The target is an XRE family transcriptional regulator: METLRETGTESTAHADTVQKNVADIARFLQENFGQRLAAFVAGIEDPKQVGKWCSGQNSPRIDSELRLRAAYQVFRMIALAENPHTARAWMIGMNPQLEDDSPVQAIAEDRHKDVMAAARSYIKGDL

The starting antibody Fv, numbered sequentially along each chain, is: VH: QVQLVQSGAEVKKPGASVKVSCKAFGYTFKGYEMHWVRQAPGQGLEWVGWIIINLNEANYAQKFQGRVTMTRDTSISTAYMELSRLRSDDTAVYYCARELPDQSAMDIWGQGTMVTVSS VL: DIQMTQSPSSVSASVGDRVTIACRASESISNTLNWYQQRPGKAPQLLIYANDKLQSGVPSRFSGSGSGTDFTLTINSLQPEDFATYYCQQLLFASWTFGGGTKLEIK

A model of the two together, with the target as the first chain:
């Protein structure tokens, strides 16, 4: 049961992330975190740039796009296992598996594999 | 004991700014988020925004964008809300409130700070 | 943004009565609805979170229920200290919205 639940949640989040364009991902993150935190995750200083990504007026650079996609995938994993409010709280809270950095901070530093490992541990109940 | 203690009442003229402080006691300040909520006399509760204490990142209600700034000083466990270009309809009690983790609810509230804006 | 409509805006009741307060969301929300109590001259206090979970120290005569768009706070056997204003509140997608409030007055 744990293996099937864990596998199903992660596989669904991964498939959903691959299928979405970056403007939709930016819009989702802006709605769930607000514009300033979405910019923080992407590693940019100007929150208004996130709004331009949401409208399709601009596209993020590849490093920002990878951060946005990682954040979306992890958020979806936790939200599918729990709910969107728990996912938001988990993404911003200090995490011992990330040296007390928050998942959003770790993503902004390109530590995506560490964040995915932390999310898997959370879903299994290890944390 | 867990509590939030706010700065005292303020009287301001239209066009001025006000900065309200909220000092936290009895818990790990960086481990929780802080909200600001206001209540005009005889009116209901209105959310102003929140700050992620750990990250020093804030999000504001659309109505307050461009006029409000939320900050904190973790060395003295204190959060701040500054509201600029005050108008008479900004007259209200301003509350800080701690967010209950994982539940998106405000479990501990400050006593409130009355801000009066009058000419 | 989601609009929260609270009804009634006020209600008169006697000690011992059962009172029901309604909160309606303009869109379906998950179980993220909270209830707050505010006594005159005091800060609000969290009463119920996640629709139906009582905050520590809240008497069992309070209960929350509902889902989707329609939510209810129930007070069984009203006590003198329960005369206050009650607010529902939701969080969805970084949008925090309170209902307009329901004032519960002694009859």
């Amino acid at each position: 049961m744990e293996t099937l639940r864990e596998t199903g949640t992660e596989s669904t989040a991964h498939a959903d992330t691959v299928q979405k364009n970056v403007a939709d991902i930016a819009r989702f993150l802006q709605e769930n975190f607000g514009q300033r935190l979405a910019a923080f995750v992407a590693g940019i200083e100007d929150p208004k740039q996130v709004g331009k990504w949401c409208s399709g007026q601009n596209s993020p650079r590849i490093d920002s796009e990878l951060r946005l996609r990682a954040a979306y995938q992890v958020f979806r994993m936790i939200a599918l296992a729990e709910n969107p409010h728990t996912a938001r709280a988990w993404m911003i809270g200090m995490n011992p598996q990330l040296e007390d950095d928050s998942p959003v901070q770790a993503i902004a530093e390109d530590r995506h594999k560490d964040v995915m490992a932390a999310a898997r541990s959370y879903i299994k109940g290890d944390l | 004991q867990v509590q939030l203690v706010q700065s005292g009442a303020e009287v301001k003229k239209p066009g001025a700014s006000v900065k309200v402080s909220c000092k936290a006691f009895g818990y790990t300040f960086k481990g929780y988020e802080m909200h600001w909520v206001r209540q005009a006399p005889g009116q209901g509760l209105e959310w102003v925004g929140w700050i992620i204490i750990n990250l020093n990142e804030a999000n504001y209600a659309q109505k307050f964008q461009g006029r409000v700034t939320m900050t904190r000083d973790t060395s003295i466990s204190t959060a701040y809300m500054e509201l600029s270009r005050l108008r008479s309809d900004d007259t209200a009690v301003y509350y800080c409130a701690r967010e209950l983790p994982d539940q998106s609810a405000m479990d501990i509230w400050g006593q409130g700070t009355m801000v009066t804006v009058s000419s | 943004d989601i609009q929260m409509t609270q009804s009634p805006s006020s209600v008169s009741a006697s000690v011992g009565d059962r009172v029901t307060i309604a909160c309606r969301a303009s869109e379906s929300i998950s179980n993220t609805l909270n209830w707050y109590q505010q006594r005159p001259g005091k800060a609000p206090q969290l009463l119920i979170y996640a629709n139906d979970k009582l905050q520590s120290g809240v008497p069992s005569r309070f209960s929350g229920s509902g889902s989707g768009t329609d939510f209810t706070l129930t007070i069984n056997s009203l006590q003198p200290e329960d005369f206050a204003t009650y607010y529902c509140q939701q969080l969805l997608f970084a949008s925090w919205t309170f209902g307009g409030g329901t004032k519960l007055e002694i009859k």

All structures and effects on binding described here come from computation, not from experiment.

Problem: The starting design is the first reference. Its VL Thr32 rests against target His85 and hydrogen-bonds to it. What does changing VL Thr32 to Tyr do?

Solution: The change is expected to hurt. The mutant cannot be placed reliably on the target, so its contacts offer no explanation.

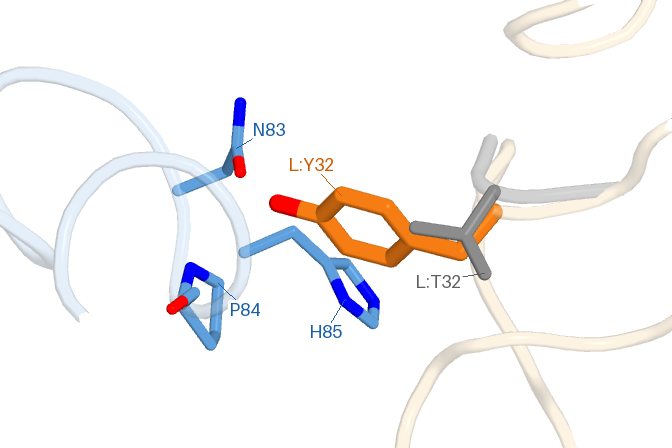
VL Thr32 to Tyr is overlaid on the reference pose near target Asn83, Pro84 and His85, with the old side chain gray, the new one orange and the target blue. In every panel, a dashed line is a polar contact in that particular model; only those that persist from model to model count as bonds in the text.

Problem: VH Ser104 touches target His85 and hydrogen-bonds to target Arg88. How does VH Ser104 to Asn fare?

Solution: It is expected to hurt, and no dependable binding position emerges. A longer polar side chain may fit this spot less well.

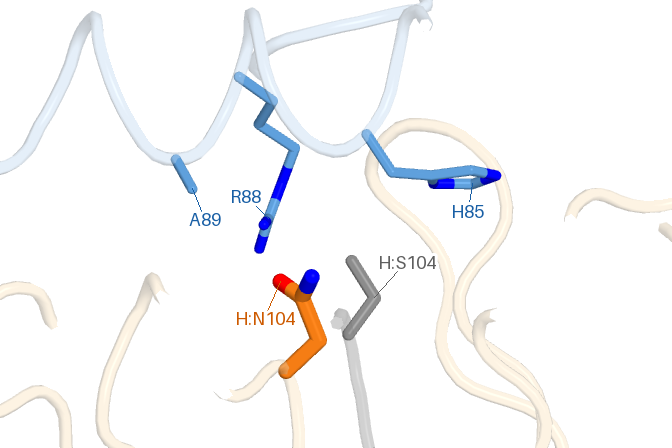
VH Ser104 to Asn is shown with target His85, Arg88 and Ala89.

Problem: The backbone of VH Ala58 hydrogen-bonds to target Arg36. What follows from VH Ala58 to Thr?

Solution: Threonine is expected to hurt. The modelled complex is uncertain, though a branched side chain might disturb the local backbone.

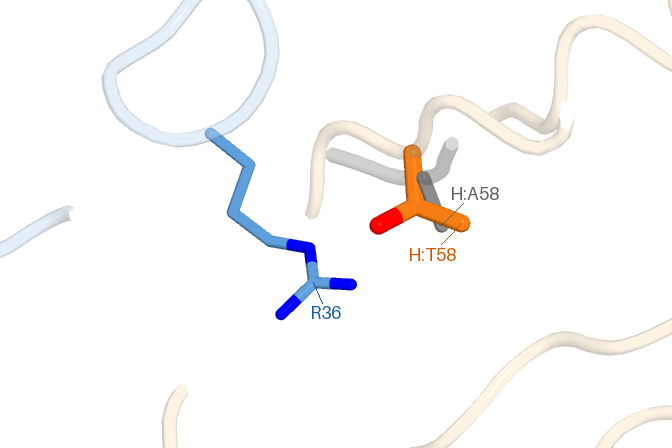
VH Ala58 to Thr is overlaid on the reference pose beside target Arg36.

Problem: VH Trp50 lies against target Arg88 and Ile92. What is the effect of VH Trp50 to Tyr?

Solution: This swap is expected to hurt. No trustworthy structure results, but the smaller ring plausibly covers less of the target.

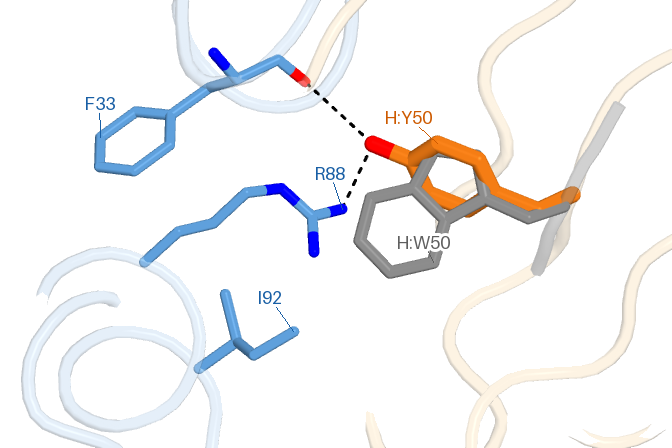
VH Trp50 to Tyr appears with target Phe33, Arg88 and Ile92.

Problem: VL Leu91 contacts target His85. How does VL Leu91 to Tyr compare?

Solution: It is expected to help, and this mutant becomes the reference. VL Tyr91 keeps the contact, and both it and VL Leu92 form backbone hydrogen bonds to target Arg88. That arginine loses its contact with VH Trp50 and its salt bridge with VH Glu99, while VH Ser104 leaves target His85. The benefit may come from a reseating of the VL loop more than from the ring itself.

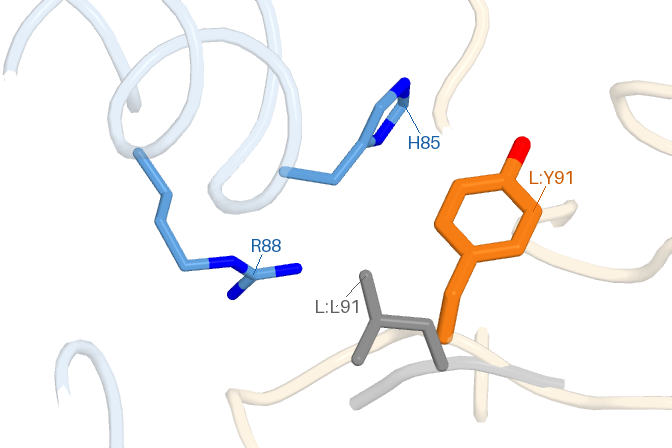
VL Leu91 to Tyr is shown with target His85 and Arg88.

Problem: With VL Tyr91 in place, VL Thr32 touches target His85 without a hydrogen bond. What does VL Thr32 to Tyr do here?

Solution: Again it is expected to hurt. The binding position is too uncertain to show why.

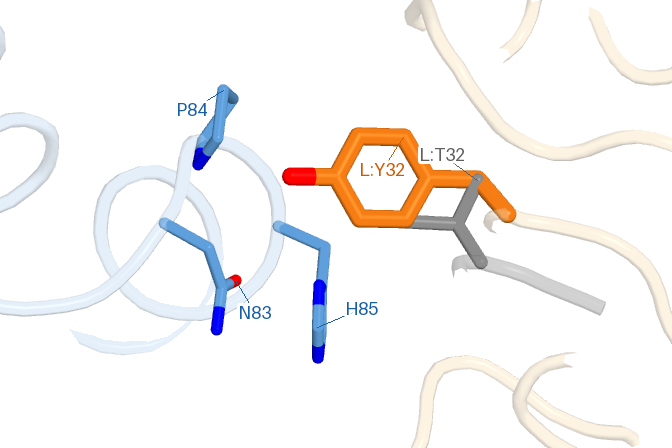
VL Thr32 to Tyr appears beside target Asn83, Pro84 and His85.

Problem: VH Asp102 has no lasting contact with the target. What comes of VH Asp102 to Gly?

Solution: The change is expected to hurt. No convincing complex is predicted, and contacts do not account for the result.

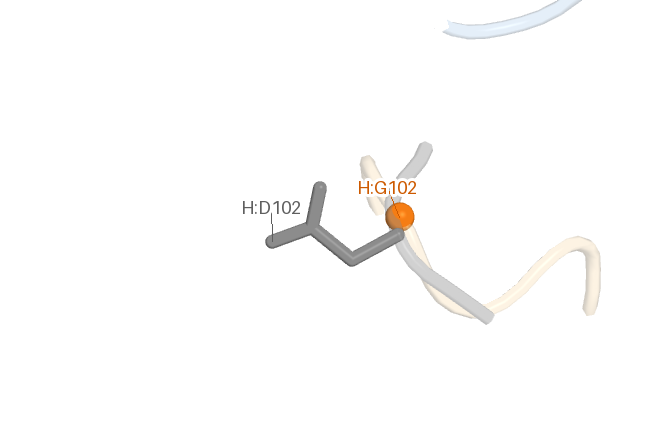
VH Asp102 to Gly is shown with no target residue near enough to draw.

Problem: VL Phe93 sits against target Glu31 and Asn32. How does VL Phe93 to Trp fare?

Solution: Tryptophan is expected to hurt, although it keeps both contacts and adds a hydrogen bond to target Glu31. Accommodating the larger ring may cost more than that bond returns.

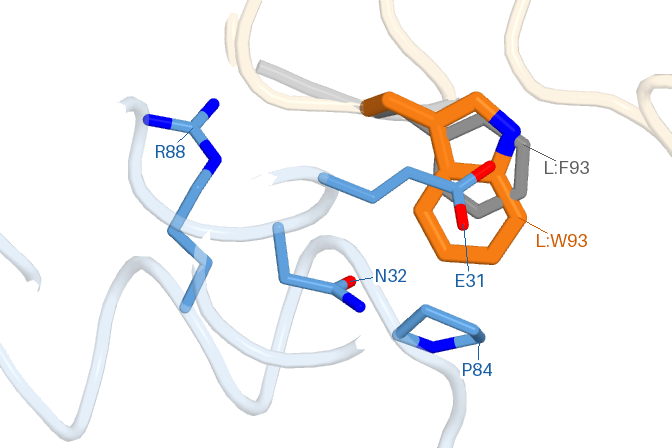
VL Phe93 to Trp is shown with target Glu31, Asn32, Pro84 and Arg88.

Problem: In the reference, VH Glu57 touches target Phe40, VH Asp102 makes no stable contact, and VL Thr32 touches target His85. What happens when VH Glu57 to Ile, VH Asp102 to Gly and VL Thr32 to Tyr are combined?

Solution: Together they are expected to help greatly, and all three enter the reference. VH Ile57 nestles against target Arg36, Leu37 and Phe40, VH Gly102 grazes target His85, Thr86 and Ala89, and VL Tyr32 leans on target His85. VH Glu33 gains a salt bridge to target Arg88, and VH Ser104 a hydrogen bond to target His85. The two VL backbone bonds to target Arg88 disappear, as does the contact between VH Trp50 and target Ile92.

Isoleucine plausibly suits its largely hydrophobic patch better than a charged glutamate, but it is not tested alone and cannot take sole credit. The other two changes are unfavorable singly, so their effects may depend on context.

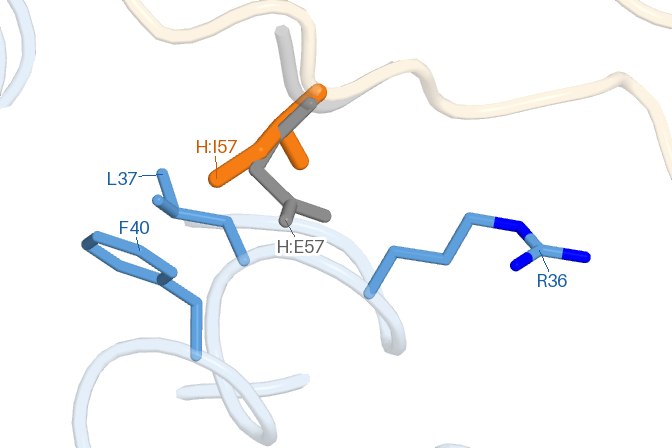
VH Glu57 to Ile is shown with target Arg36, Leu37 and Phe40.

Problem: VL Ala94 touches target Phe33 and shares a backbone-to-backbone hydrogen bond with target Glu31. What does VL Ala94 to Ile do?

Solution: It is expected to make little difference, so the reference stands. The isoleucine reaches target Asn32, Phe33, Gly34 and Arg88, while VL Tyr91 and VL Leu92 gain backbone bonds to target His85. The bond to target Glu31 is lost, along with the VH Glu33 salt bridge and the bond from VH Ser104 to target His85. Gains and losses probably cancel.

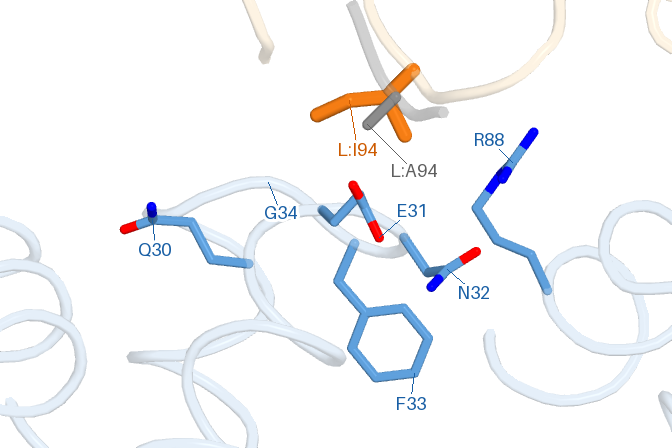
VL Ala94 to Ile appears with target Gln30 through Gly34 and Arg88.

Problem: VL Tyr91 rests on target His85. What is the effect of VL Tyr91 to Asn?

Solution: The change is expected neither to help nor to hurt, and tyrosine stays. Asparagine still touches target His85 and adds a backbone hydrogen bond to it, suggesting that an aromatic ring is not essential here.

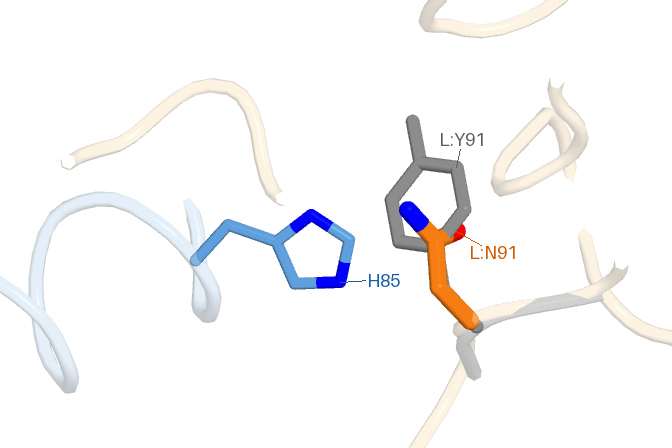
VL Tyr91 to Asn is shown beside target His85.

Problem: VH Ile57 contacts target Arg36, Leu37 and Phe40. How does VH Ile57 to Trp compare?

Solution: It is expected to hurt badly, and the mutant has no reliable placement. This helical surface may have room for a compact hydrophobic group but not a broad double ring.

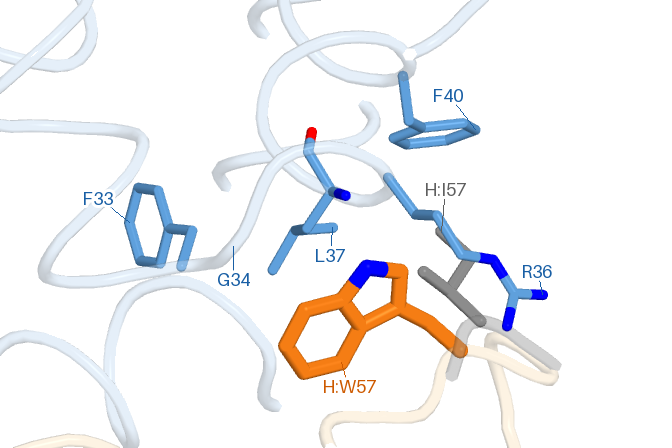
VH Ile57 to Trp appears with target Phe33, Gly34, Arg36, Leu37 and Phe40.

Problem: VH Leu55 only brushes target Leu37, Ile92, Ser102, Val104 and Gln105. What follows from VH Leu55 to Ile?

Solution: Isoleucine is expected to hurt. It settles against target Phe40 instead, so branching nearer the backbone may steer it away from several light but useful contacts.

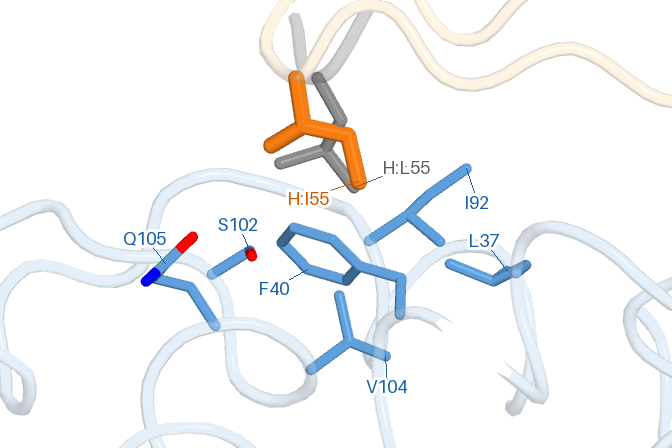
VH Leu55 to Ile is shown with target Leu37, Phe40, Ile92, Ser102, Val104 and Gln105.

Problem: VH Pro101 skims target Ala89, VL Leu92 skims target His85, and VL Phe93 lies on target Glu31. What comes of combining VH Pro101 to Met, VL Leu92 to Asn and VL Phe93 to Tyr?

Solution: The set is expected to hurt severely. VH Met101 finds no lasting partner, while VL Asn92 touches target Glu31. VL Tyr93 contacts target Asn32, Phe33 and Arg88, hydrogen-bonds to that arginine and pairs backbones with target Glu31. These added contacts do not explain the result, and no single change can be blamed.

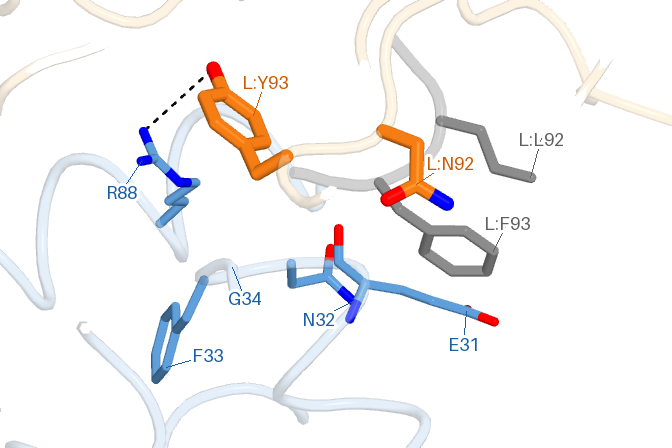
VL Phe93 to Tyr and VL Leu92 to Asn are shown near target Glu31 through Gly34 and Arg88, with the reference overlaid on the mutant's pose.

Problem: VH Glu33 forms a salt bridge with target Arg88 and touches target Ile92. What does VH Glu33 to Ile do?

Solution: The change is expected to help, and it joins the reference. VH Ile33 keeps the contact with target Ile92, although the salt bridge and the bond from VH Ser104 to target His85 are lost. A nonpolar neighbor probably suits target Ile92 better, and VH Glu99 pairs with target Arg88 in this mutant.

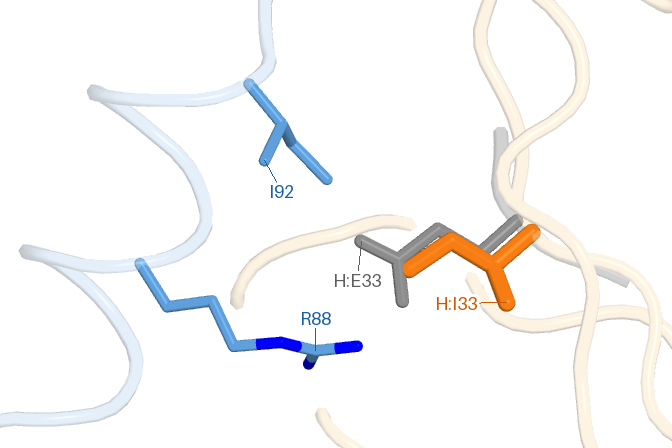
VH Glu33 to Ile is shown with target Arg88 and Ile92.

The best design overall carries VH Glu33 to Ile, VH Glu57 to Ile, VH Asp102 to Gly, VL Thr32 to Tyr and VL Leu91 to Tyr. Its interface is modelled with confidence, and it is predicted to bind far better than the start. Its sequence is: VH: QVQLVQSGAEVKKPGASVKVSCKAFGYTFKGYIMHWVRQAPGQGLEWVGWIIINLNIANYAQKFQGRVTMTRDTSISTAYMELSRLRSDDTAVYYCARELPGQSAMDIWGQGTMVTVSS VL: DIQMTQSPSSVSASVGDRVTIACRASESISNYLNWYQQRPGKAPQLLIYANDKLQSGVPSRFSGSGSGTDFTLTINSLQPEDFATYYCQQYLFASWTFGGGTKLEIK

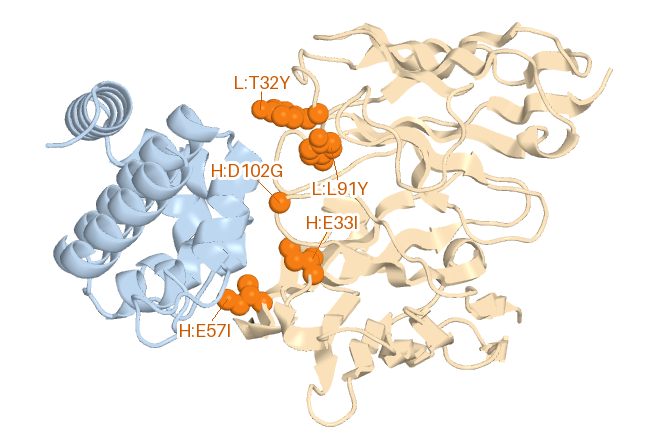
The whole final complex is shown with the target pale blue, the binder pale orange and the side chains that differ from the start as orange spheres.

The predictions favor compact hydrophobic side chains on VH: Ile57 against target Arg36, Leu37 and Phe40, and VH Ile33, Ile52 and Leu55 around target Ile92. In the best model, aromatic VH Trp50 and VH Tyr60 cover target Phe33 and Arg36, respectively. VH Asn54 hydrogen-bonds to the backbone of target Ile92, and acidic VH Glu99 balances target Arg88.

On VL, the favored design sets Tyr32 and Tyr91 against target His85, although asparagine serves about equally at VL position 91, and VL Tyr32 is favored only alongside its two companion changes. Backbone hydrogen bonds link VL Tyr91 and VL Leu92 to target His85, and VL Ala94 to target Glu31, which VL Phe93 also touches.

The predictions disfavor tryptophan at VH position 57 or VL position 93, isoleucine at VH position 55 and, in the starting design, VH Tyr50, Thr58 or Asn104. They also caution against judging a change by added contacts alone, since a mutant can touch more of the target and still fare worse.